Researcher: A phenylalanine stands out on our target, a helix-turn-helix transcriptional regulator from Eubacteriales, and a nanobody is modelled against it.

Target sequence: MFPHIRSLREDRDLTQQQLADYLHISQATYSRYENGEMNIPNLTLKRLALFYNVSIDYLLEEEEDKT

Starting nanobody: QVQLQESGGGLVAAGGSLRLSCAASGNTDRIIIMGWYRQAPGKERELVASIWIFGNTNYADSVKGRFTISRDNAKNTVYLAMASLKPEDTAVYYCAASRGALTRRELYRASAYDYWGQGTQVTVSS

What surrounds that residue?

Modeller: Target Phe51 forms a hydrophobic patch with Leu14, Tyr22, Leu50 and Tyr52, beside the charged stretch Asp11, Arg12 and Asp13. All three binder CDR loops reach this site. Every structure and binding effect here is computed, not measured. Numbering runs sequentially along each chain, without an antibody scheme.

Researcher: The first candidate makes R99K and L102I in CDR3. Binder Arg99 grazes target Leu50 and Phe51, and Leu102 grazes target Arg12. Does it bind less or more avidly than the start?

Modeller: Less avidly, by prediction, so the start stays. No reliable pose emerges, leaving no contacts to explain why this conservative pair hurts.

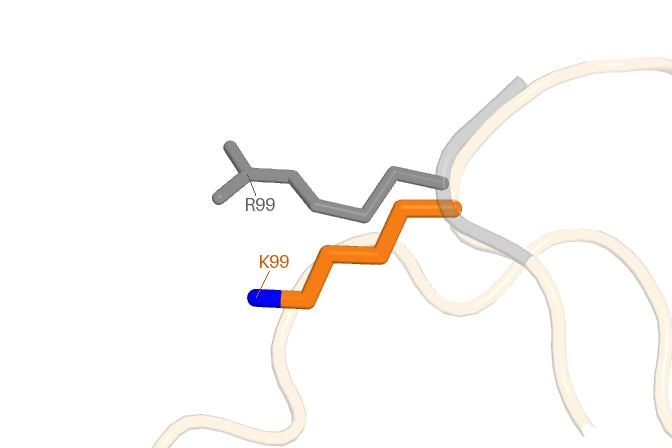
The R99K edit, with the old side chain gray and the new orange; target residues, blue in close-ups, are too distant to appear. Throughout, dashed lines are the polar contacts of just the one model drawn; the text follows the consensus of the predictions, so the two can differ.

Researcher: Binder Thr103 rests against target Arg12. Binder Arg104 lies against target Asp11, forms a salt bridge with Asp13 and hydrogen-bonds to the Glu10 backbone. Are T103R and R104L tolerated without loss of affinity?

Modeller: No, predicted affinity is lost. Arg103 pairs with target Asp11 but approaches the positive Arg12, while Leu104 touches target Asp13 without a charge to offer. Binder Trp52 also loses target Arg12. Shifting the arginine probably trades a well-placed charge for a partly repelled one.

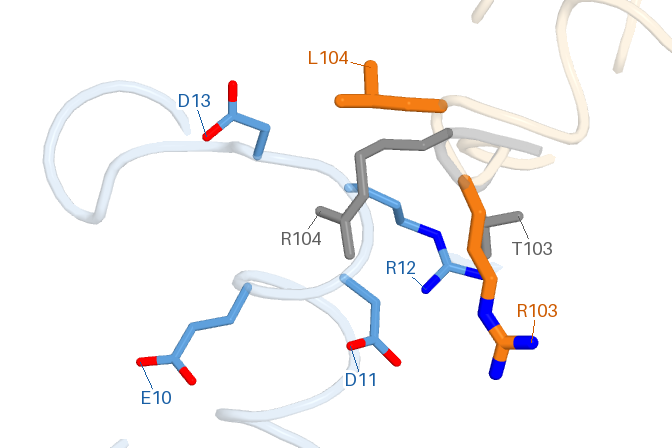
R104L and T103R beside target Glu10, Asp11, Arg12 and Asp13.

Researcher: Binder Leu102 skims target Arg12, and Thr103 sits against it. Say whether L102T with T103I raises binding.

Modeller: It doesn't; it lowers predicted binding sharply, and no dependable pose remains. Both new residues branch close to the backbone, which might distort the loop, though the original threonine does too. The cause is unresolved.

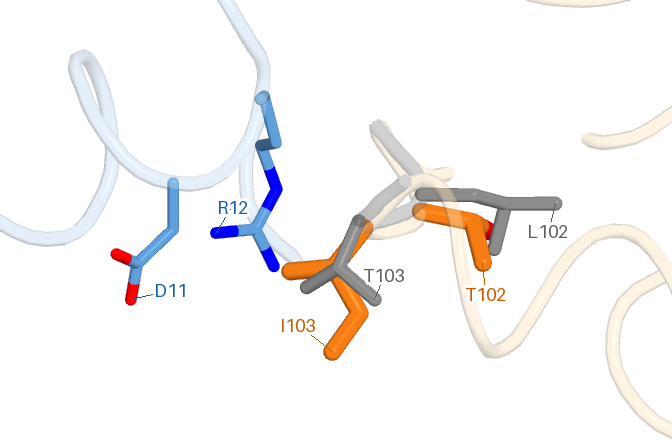
T103I and L102T with target Asp11 and Arg12.

Researcher: Binder Gly100 lightly touches target Phe51 and Asn53, while binder Arg109 has no steady contact. Verdict on G100N with R109L?

Modeller: Beneficial in the predictions, and this becomes the best design so far. Asn100 hydrogen-bonds to the backbone of target Leu50 and lies against Asn53, while Leu109 stays off the interface. An amide plausibly suits this polar rim, but neither edit can take the credit alone.

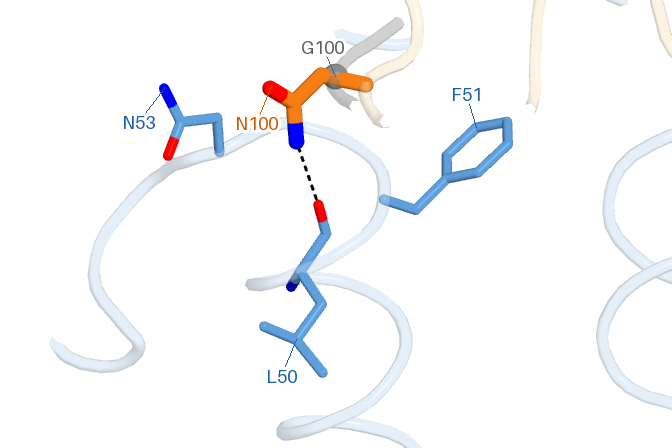
G100N beside target Leu50, Phe51 and Asn53.

Researcher: On that design, consider W52D and A101E. Binder Trp52, in CDR2, covers target Arg12 and Leu14. Binder Ala101 nestles against target Phe51 and Tyr52, its backbone hydrogen-bonding to Arg12 and the Phe51 backbone. Is binding less or more avid?

Modeller: About equally avid, as modelled, so the pair is not kept. Glu101 preserves both backbone bonds and contacts target Arg12, Leu14 and Phe51. Asp52 only brushes target Leu14, and binder Arg104 loses target Glu10 and Asp11. Gains and losses may cancel.

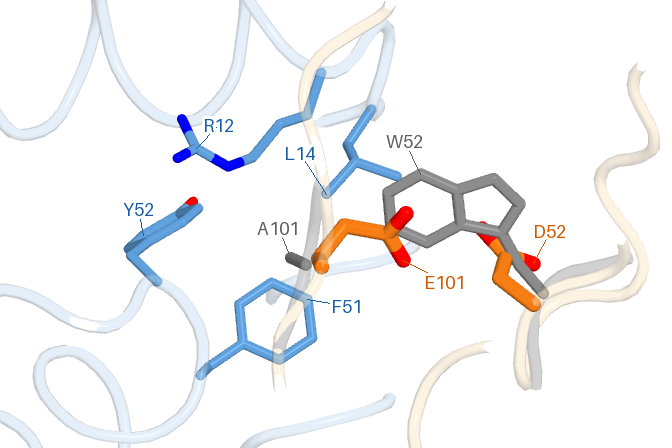
A101E and W52D with target Arg12, Leu14, Phe51 and Tyr52.

Researcher: Binder Trp52 therefore still covers target Arg12 and Leu14, and binder Asn56 hydrogen-bonds to target Gln18. Are W52F and N56W tolerated?

Modeller: No, computed affinity falls. Phe52 retains only target Leu14, Trp56 swaps the hydrogen bond for contact with target Asp13 and Leu14, and binder Ala101 loses target Tyr52. The added bulk apparently fails to repay those losses.

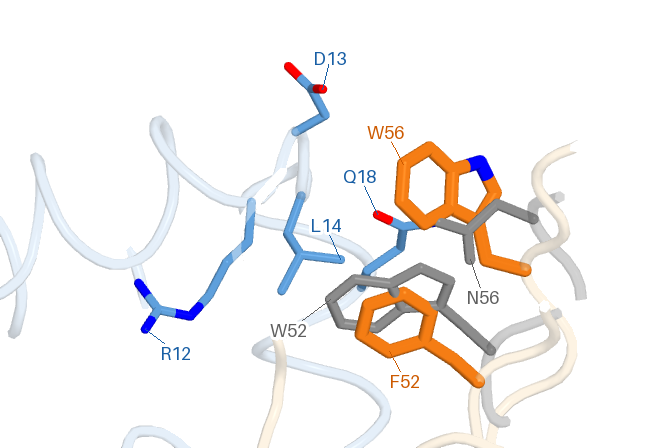
N56W and W52F near target Arg12, Asp13, Leu14 and Gln18.

Researcher: Binder Asn100 bonds to the target's Leu50 backbone and touches Asn53, while binder Thr103 now meets target Asp11 and Arg12. Say whether N100S with T103S raises binding.

Modeller: It doesn't; predicted binding is essentially flat, and neither edit is adopted. Ser100 keeps target Asn53 without the hydrogen bond, and Ser103 keeps target Arg12. Small polar residues seem adequate at both positions, suggesting that the bond is dispensable.

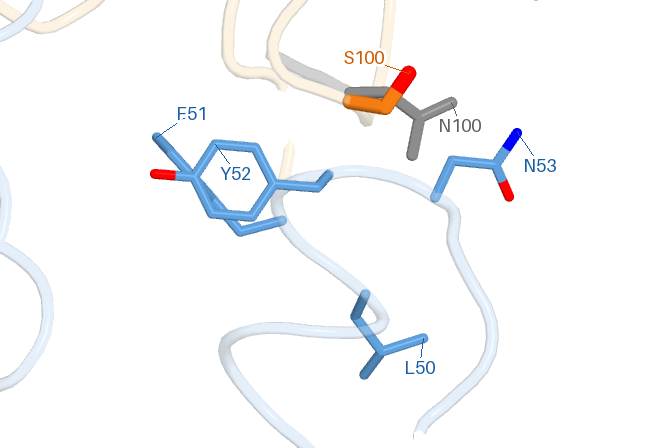
N100S with target Leu50, Phe51, Tyr52 and Asn53.

Researcher: W52F returns with N56T, again replacing the tryptophan on target Arg12 and Leu14 and the asparagine bonded to target Gln18. Verdict?

Modeller: Detrimental, by prediction. Thr56 maintains the hydrogen bond, yet Phe52 again holds only target Leu14, and binder Ala101 again loses target Tyr52. The repetition casts suspicion on W52F, although it never appears alone.

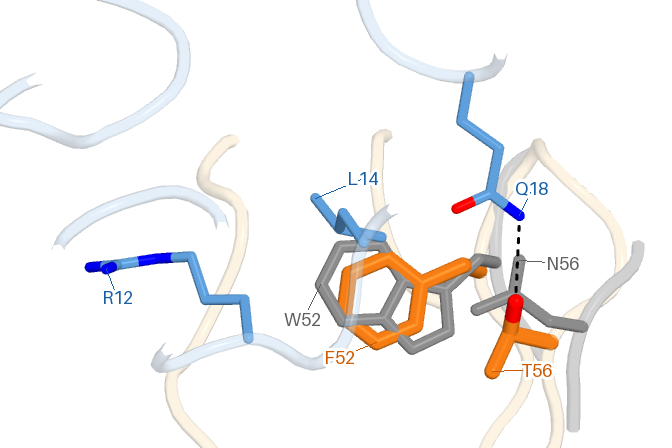
W52F and N56T beside target Arg12, Leu14 and Gln18.

Researcher: In CDR2, Ile53 leans on target Tyr22, and Phe54 sits among target Leu14, Gln18, Tyr22 and Phe51. With I53M and F54S, is binding less or more avid than for the best design so far?

Modeller: Far less avid, the predictions say, with no trustworthy pose. Serine cannot span the hydrophobic patch as a phenyl ring does. That is the likely problem, though the methionine may contribute.

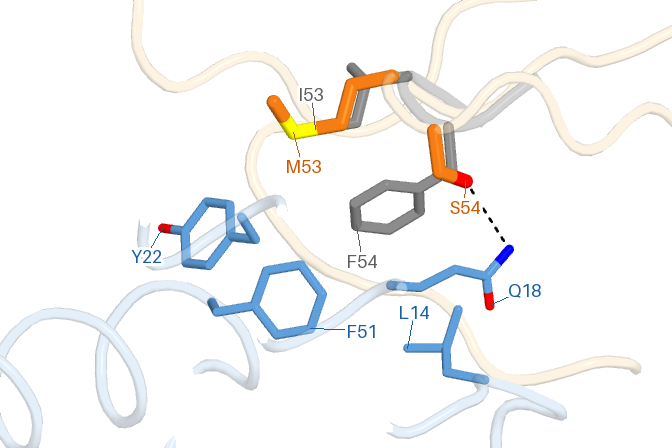
F54S and I53M with target Leu14, Gln18, Tyr22 and Phe51.

Researcher: Binder Asn56 bonds to target Gln18, and binder Ala101 fits against target Phe51 and Tyr52, with backbone bonds to Arg12 and Phe51. Does affinity survive N56T and A101V?

Modeller: No, the predicted loss is large, and the binder's placement becomes uncertain. Since glutamate fits at 101 in an earlier candidate, size alone is an unlikely cause. Valine's branch next to the backbone may obstruct the close approach those bonds need.

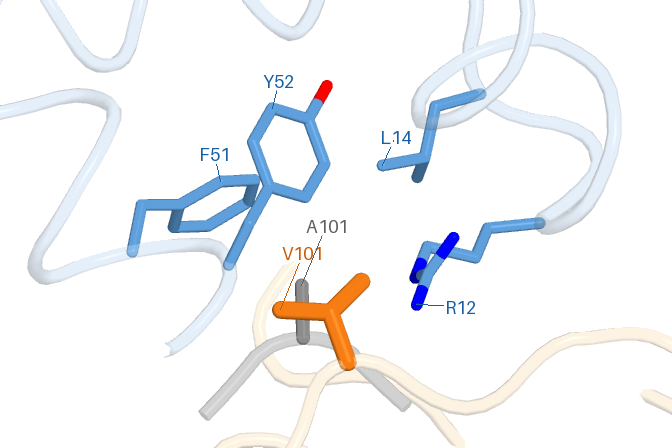
A101V beside target Arg12, Leu14, Phe51 and Tyr52.

Researcher: F54V and A101Y replace the ring spanning target Leu14, Gln18, Tyr22 and Phe51, and the alanine bonded to target Arg12 and Phe51. Say whether they raise binding.

Modeller: They don't; computed binding drops steeply, without a settled pose. Valine may underfill the patch while tyrosine crowds the backbone contact. Either could account for the result.

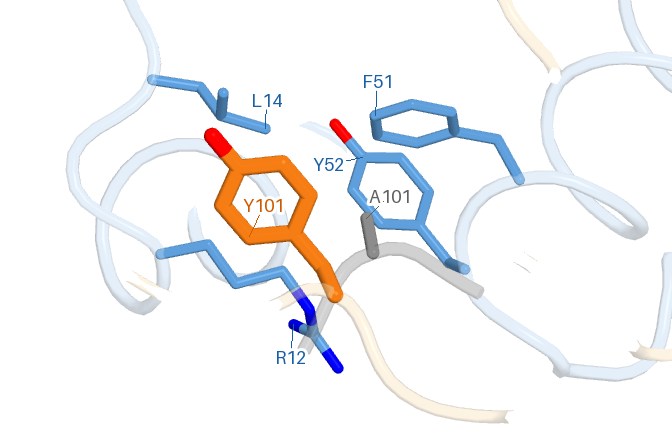
A101Y with target Arg12, Leu14, Phe51 and Tyr52.

Researcher: Binder Arg30, in CDR1, now just grazes target Leu50, while binder Phe54 fills the patch around target Phe51. Verdict on R30V with F54N?

Modeller: Strongly detrimental, as modelled, and no convincing pose forms. Because Arg30 makes so little contact, replacing the aromatic ring with a small polar amide is the likelier cause.

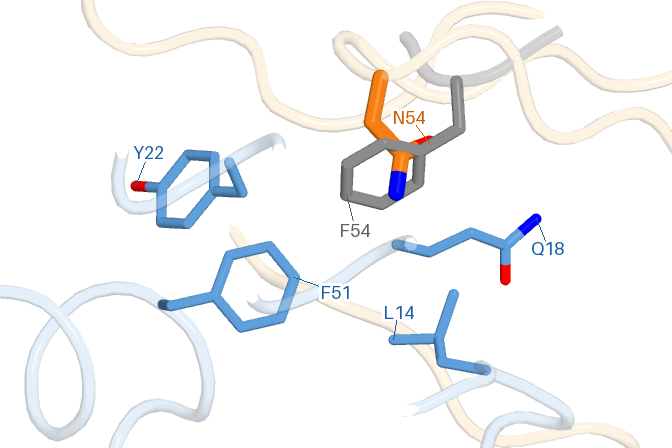
F54N among target Leu14, Gln18, Tyr22 and Phe51.

Researcher: F54T replaces that same ring, and N100D changes the asparagine contacting target Leu50 and Asn53. Does this candidate bind less or more avidly?

Modeller: Less avidly, in the predictions. Thr54 reaches target Tyr22 and Phe51 but not Leu14 or Gln18, and Asp100 hydrogen-bonds to target Asn53. Binder Trp52 gains target Phe51, but binder Ile32, Thr103 and Arg104 lose their packing against target Tyr22, Arg12 and Asp11, respectively. Threonine probably covers too little of the patch.

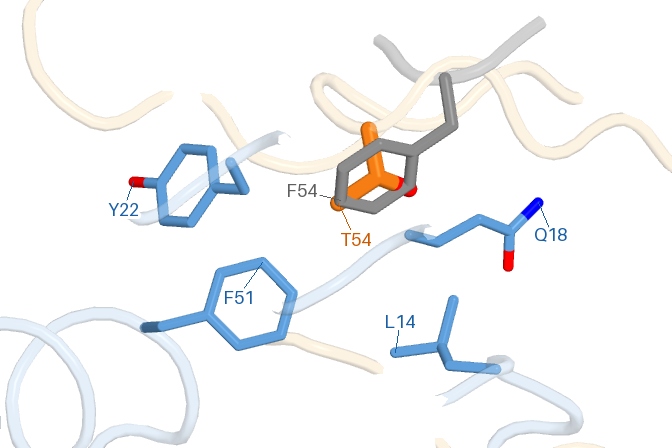
F54T with target Leu14, Gln18, Tyr22 and Phe51.

Researcher: Binder Arg99 only brushes target Leu50, and binder Ala112 has no lasting contact. Are R99L and A112R tolerated without loss of affinity?

Modeller: Yes, and predicted affinity even improves, so both join G100N and R109L in the best design so far. Leu99 still only brushes target Leu50, and Arg112 finds no steady partner. The contacts don't explain the gain; an effect on CDR3's shape is one possibility.

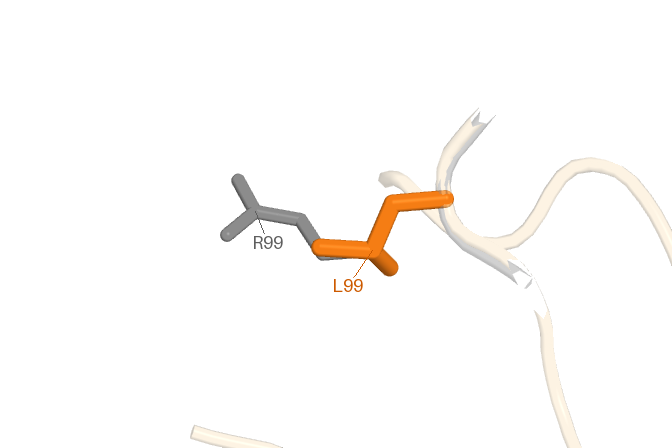
R99L, with no target residue near enough to draw.

Researcher: In this design, Arg30 skims target Leu50, and Asn56 only lightly meets target Asp13, Leu14 and Gln18. Say whether R30Y with N56I raises binding.

Modeller: It doesn't; it lowers modelled binding. Tyr30 has no steady contact, and Ile56 grazes target Leu14 and Gln18. Binder Arg104 loses its hold on target Glu10 and Asp11, but that also happens in an earlier neutral candidate, so it is a weak explanation.

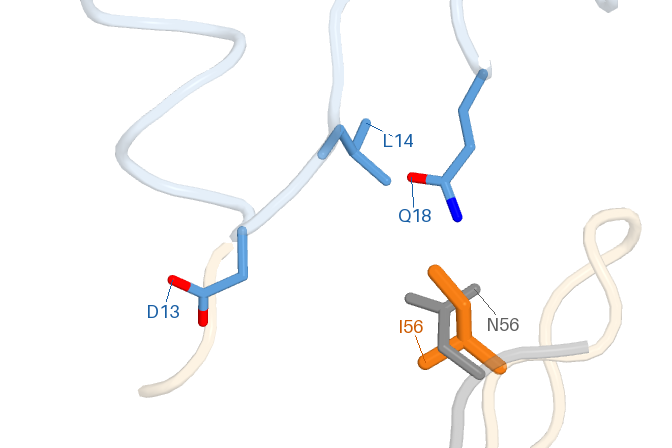
N56I near target Asp13, Leu14 and Gln18.

Researcher: Binder Met34 makes no steady target contact, and binder Trp52 lies over target Arg12 and Leu14. Verdict on M34T with W52D?

Modeller: Beneficial, by prediction, and both are carried forward. Thr34 remains off the interface and Asp52 scarcely reaches target Leu14, but binder Glu106 gains a salt bridge to target Arg12. That may outweigh binder Ala101 losing target Tyr52 and binder Arg104 losing hydrogen bonds to target Glu10 and Asp11. Aspartate, unlike phenylalanine, could make the surroundings more welcoming to the target's arginine. Still, W52D is neutral alongside A101E on an earlier design, so the credit belongs to this pair.

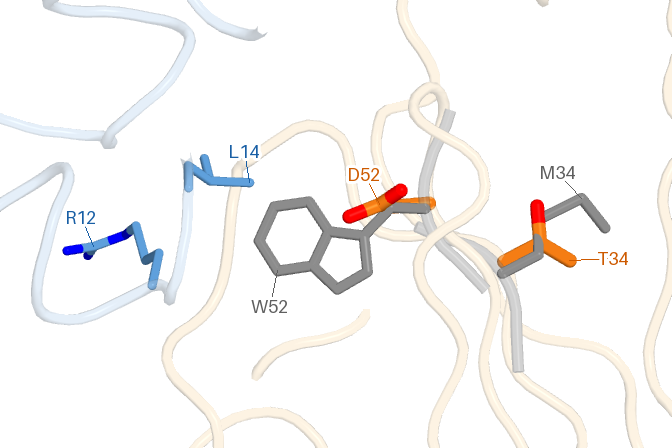
W52D and M34T with target Arg12 and Leu14.

Researcher: Neither Arg30 nor Ala110 of the binder now contacts the target consistently. Do R30I and A110P make binding less or more avid?

Modeller: About equally avid, as computed, so they are not kept. Neither new residue engages the target, which probably explains the indifference.

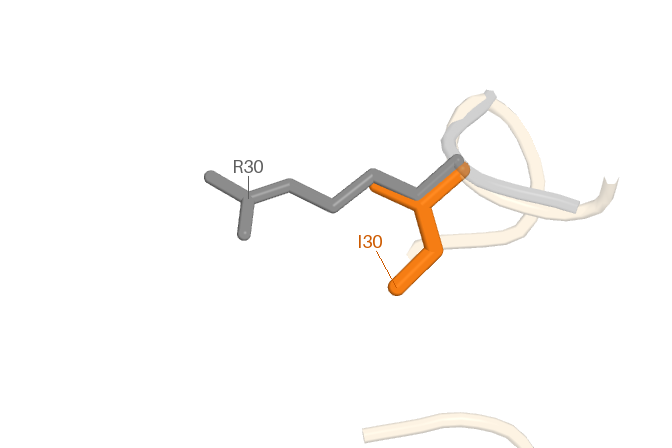
R30I, with no target residue close enough to show.

Researcher: Which design is best overall?

Modeller: The one carrying M34T, W52D, R99L, G100N, R109L and A112R. It is predicted to bind far better than the start, with a confidently modelled interface.

Final sequence: QVQLQESGGGLVAAGGSLRLSCAASGNTDRIIITGWYRQAPGKERELVASIDIFGNTNYADSVKGRFTISRDNAKNTVYLAMASLKPEDTAVYYCAASLNALTRRELYLASRYDYWGQGTQVTVSS

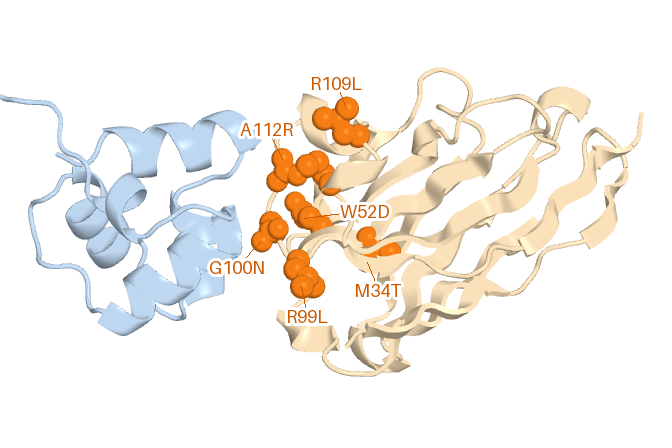
The whole final complex, with the target pale blue, the binder pale orange and side chains that differ from the start as orange spheres.

Researcher: What does this target want from a binder?

Modeller: The predictions favor an aromatic anchor, binder Phe54, across target Leu14, Gln18, Tyr22 and Phe51, supported by hydrophobic Ile32 and Ile53 on the binder. They favor alanine at binder position 101, whose backbone bonds to target Arg12 and Phe51, although glutamate can fit. Small, neutral polar residues suit binder position 100, beside target Asn53, and position 103, beside target Arg12.

Along the charged stretch, they favor complementary partners: binder Arg104 for target Asp13, and binder Glu106 for target Arg12, the latter appearing when binder Asp52 and Thr34 arrive together. Edits with little direct contact, such as R99L with A112R, can also help.

They disfavor candidates that shrink binder Phe54, put valine or tyrosine at 101, put phenylalanine at 52, move the arginine from 104 to 103, or replace Leu102. Each warning comes from paired edits, so the blame on any single residue remains an inference.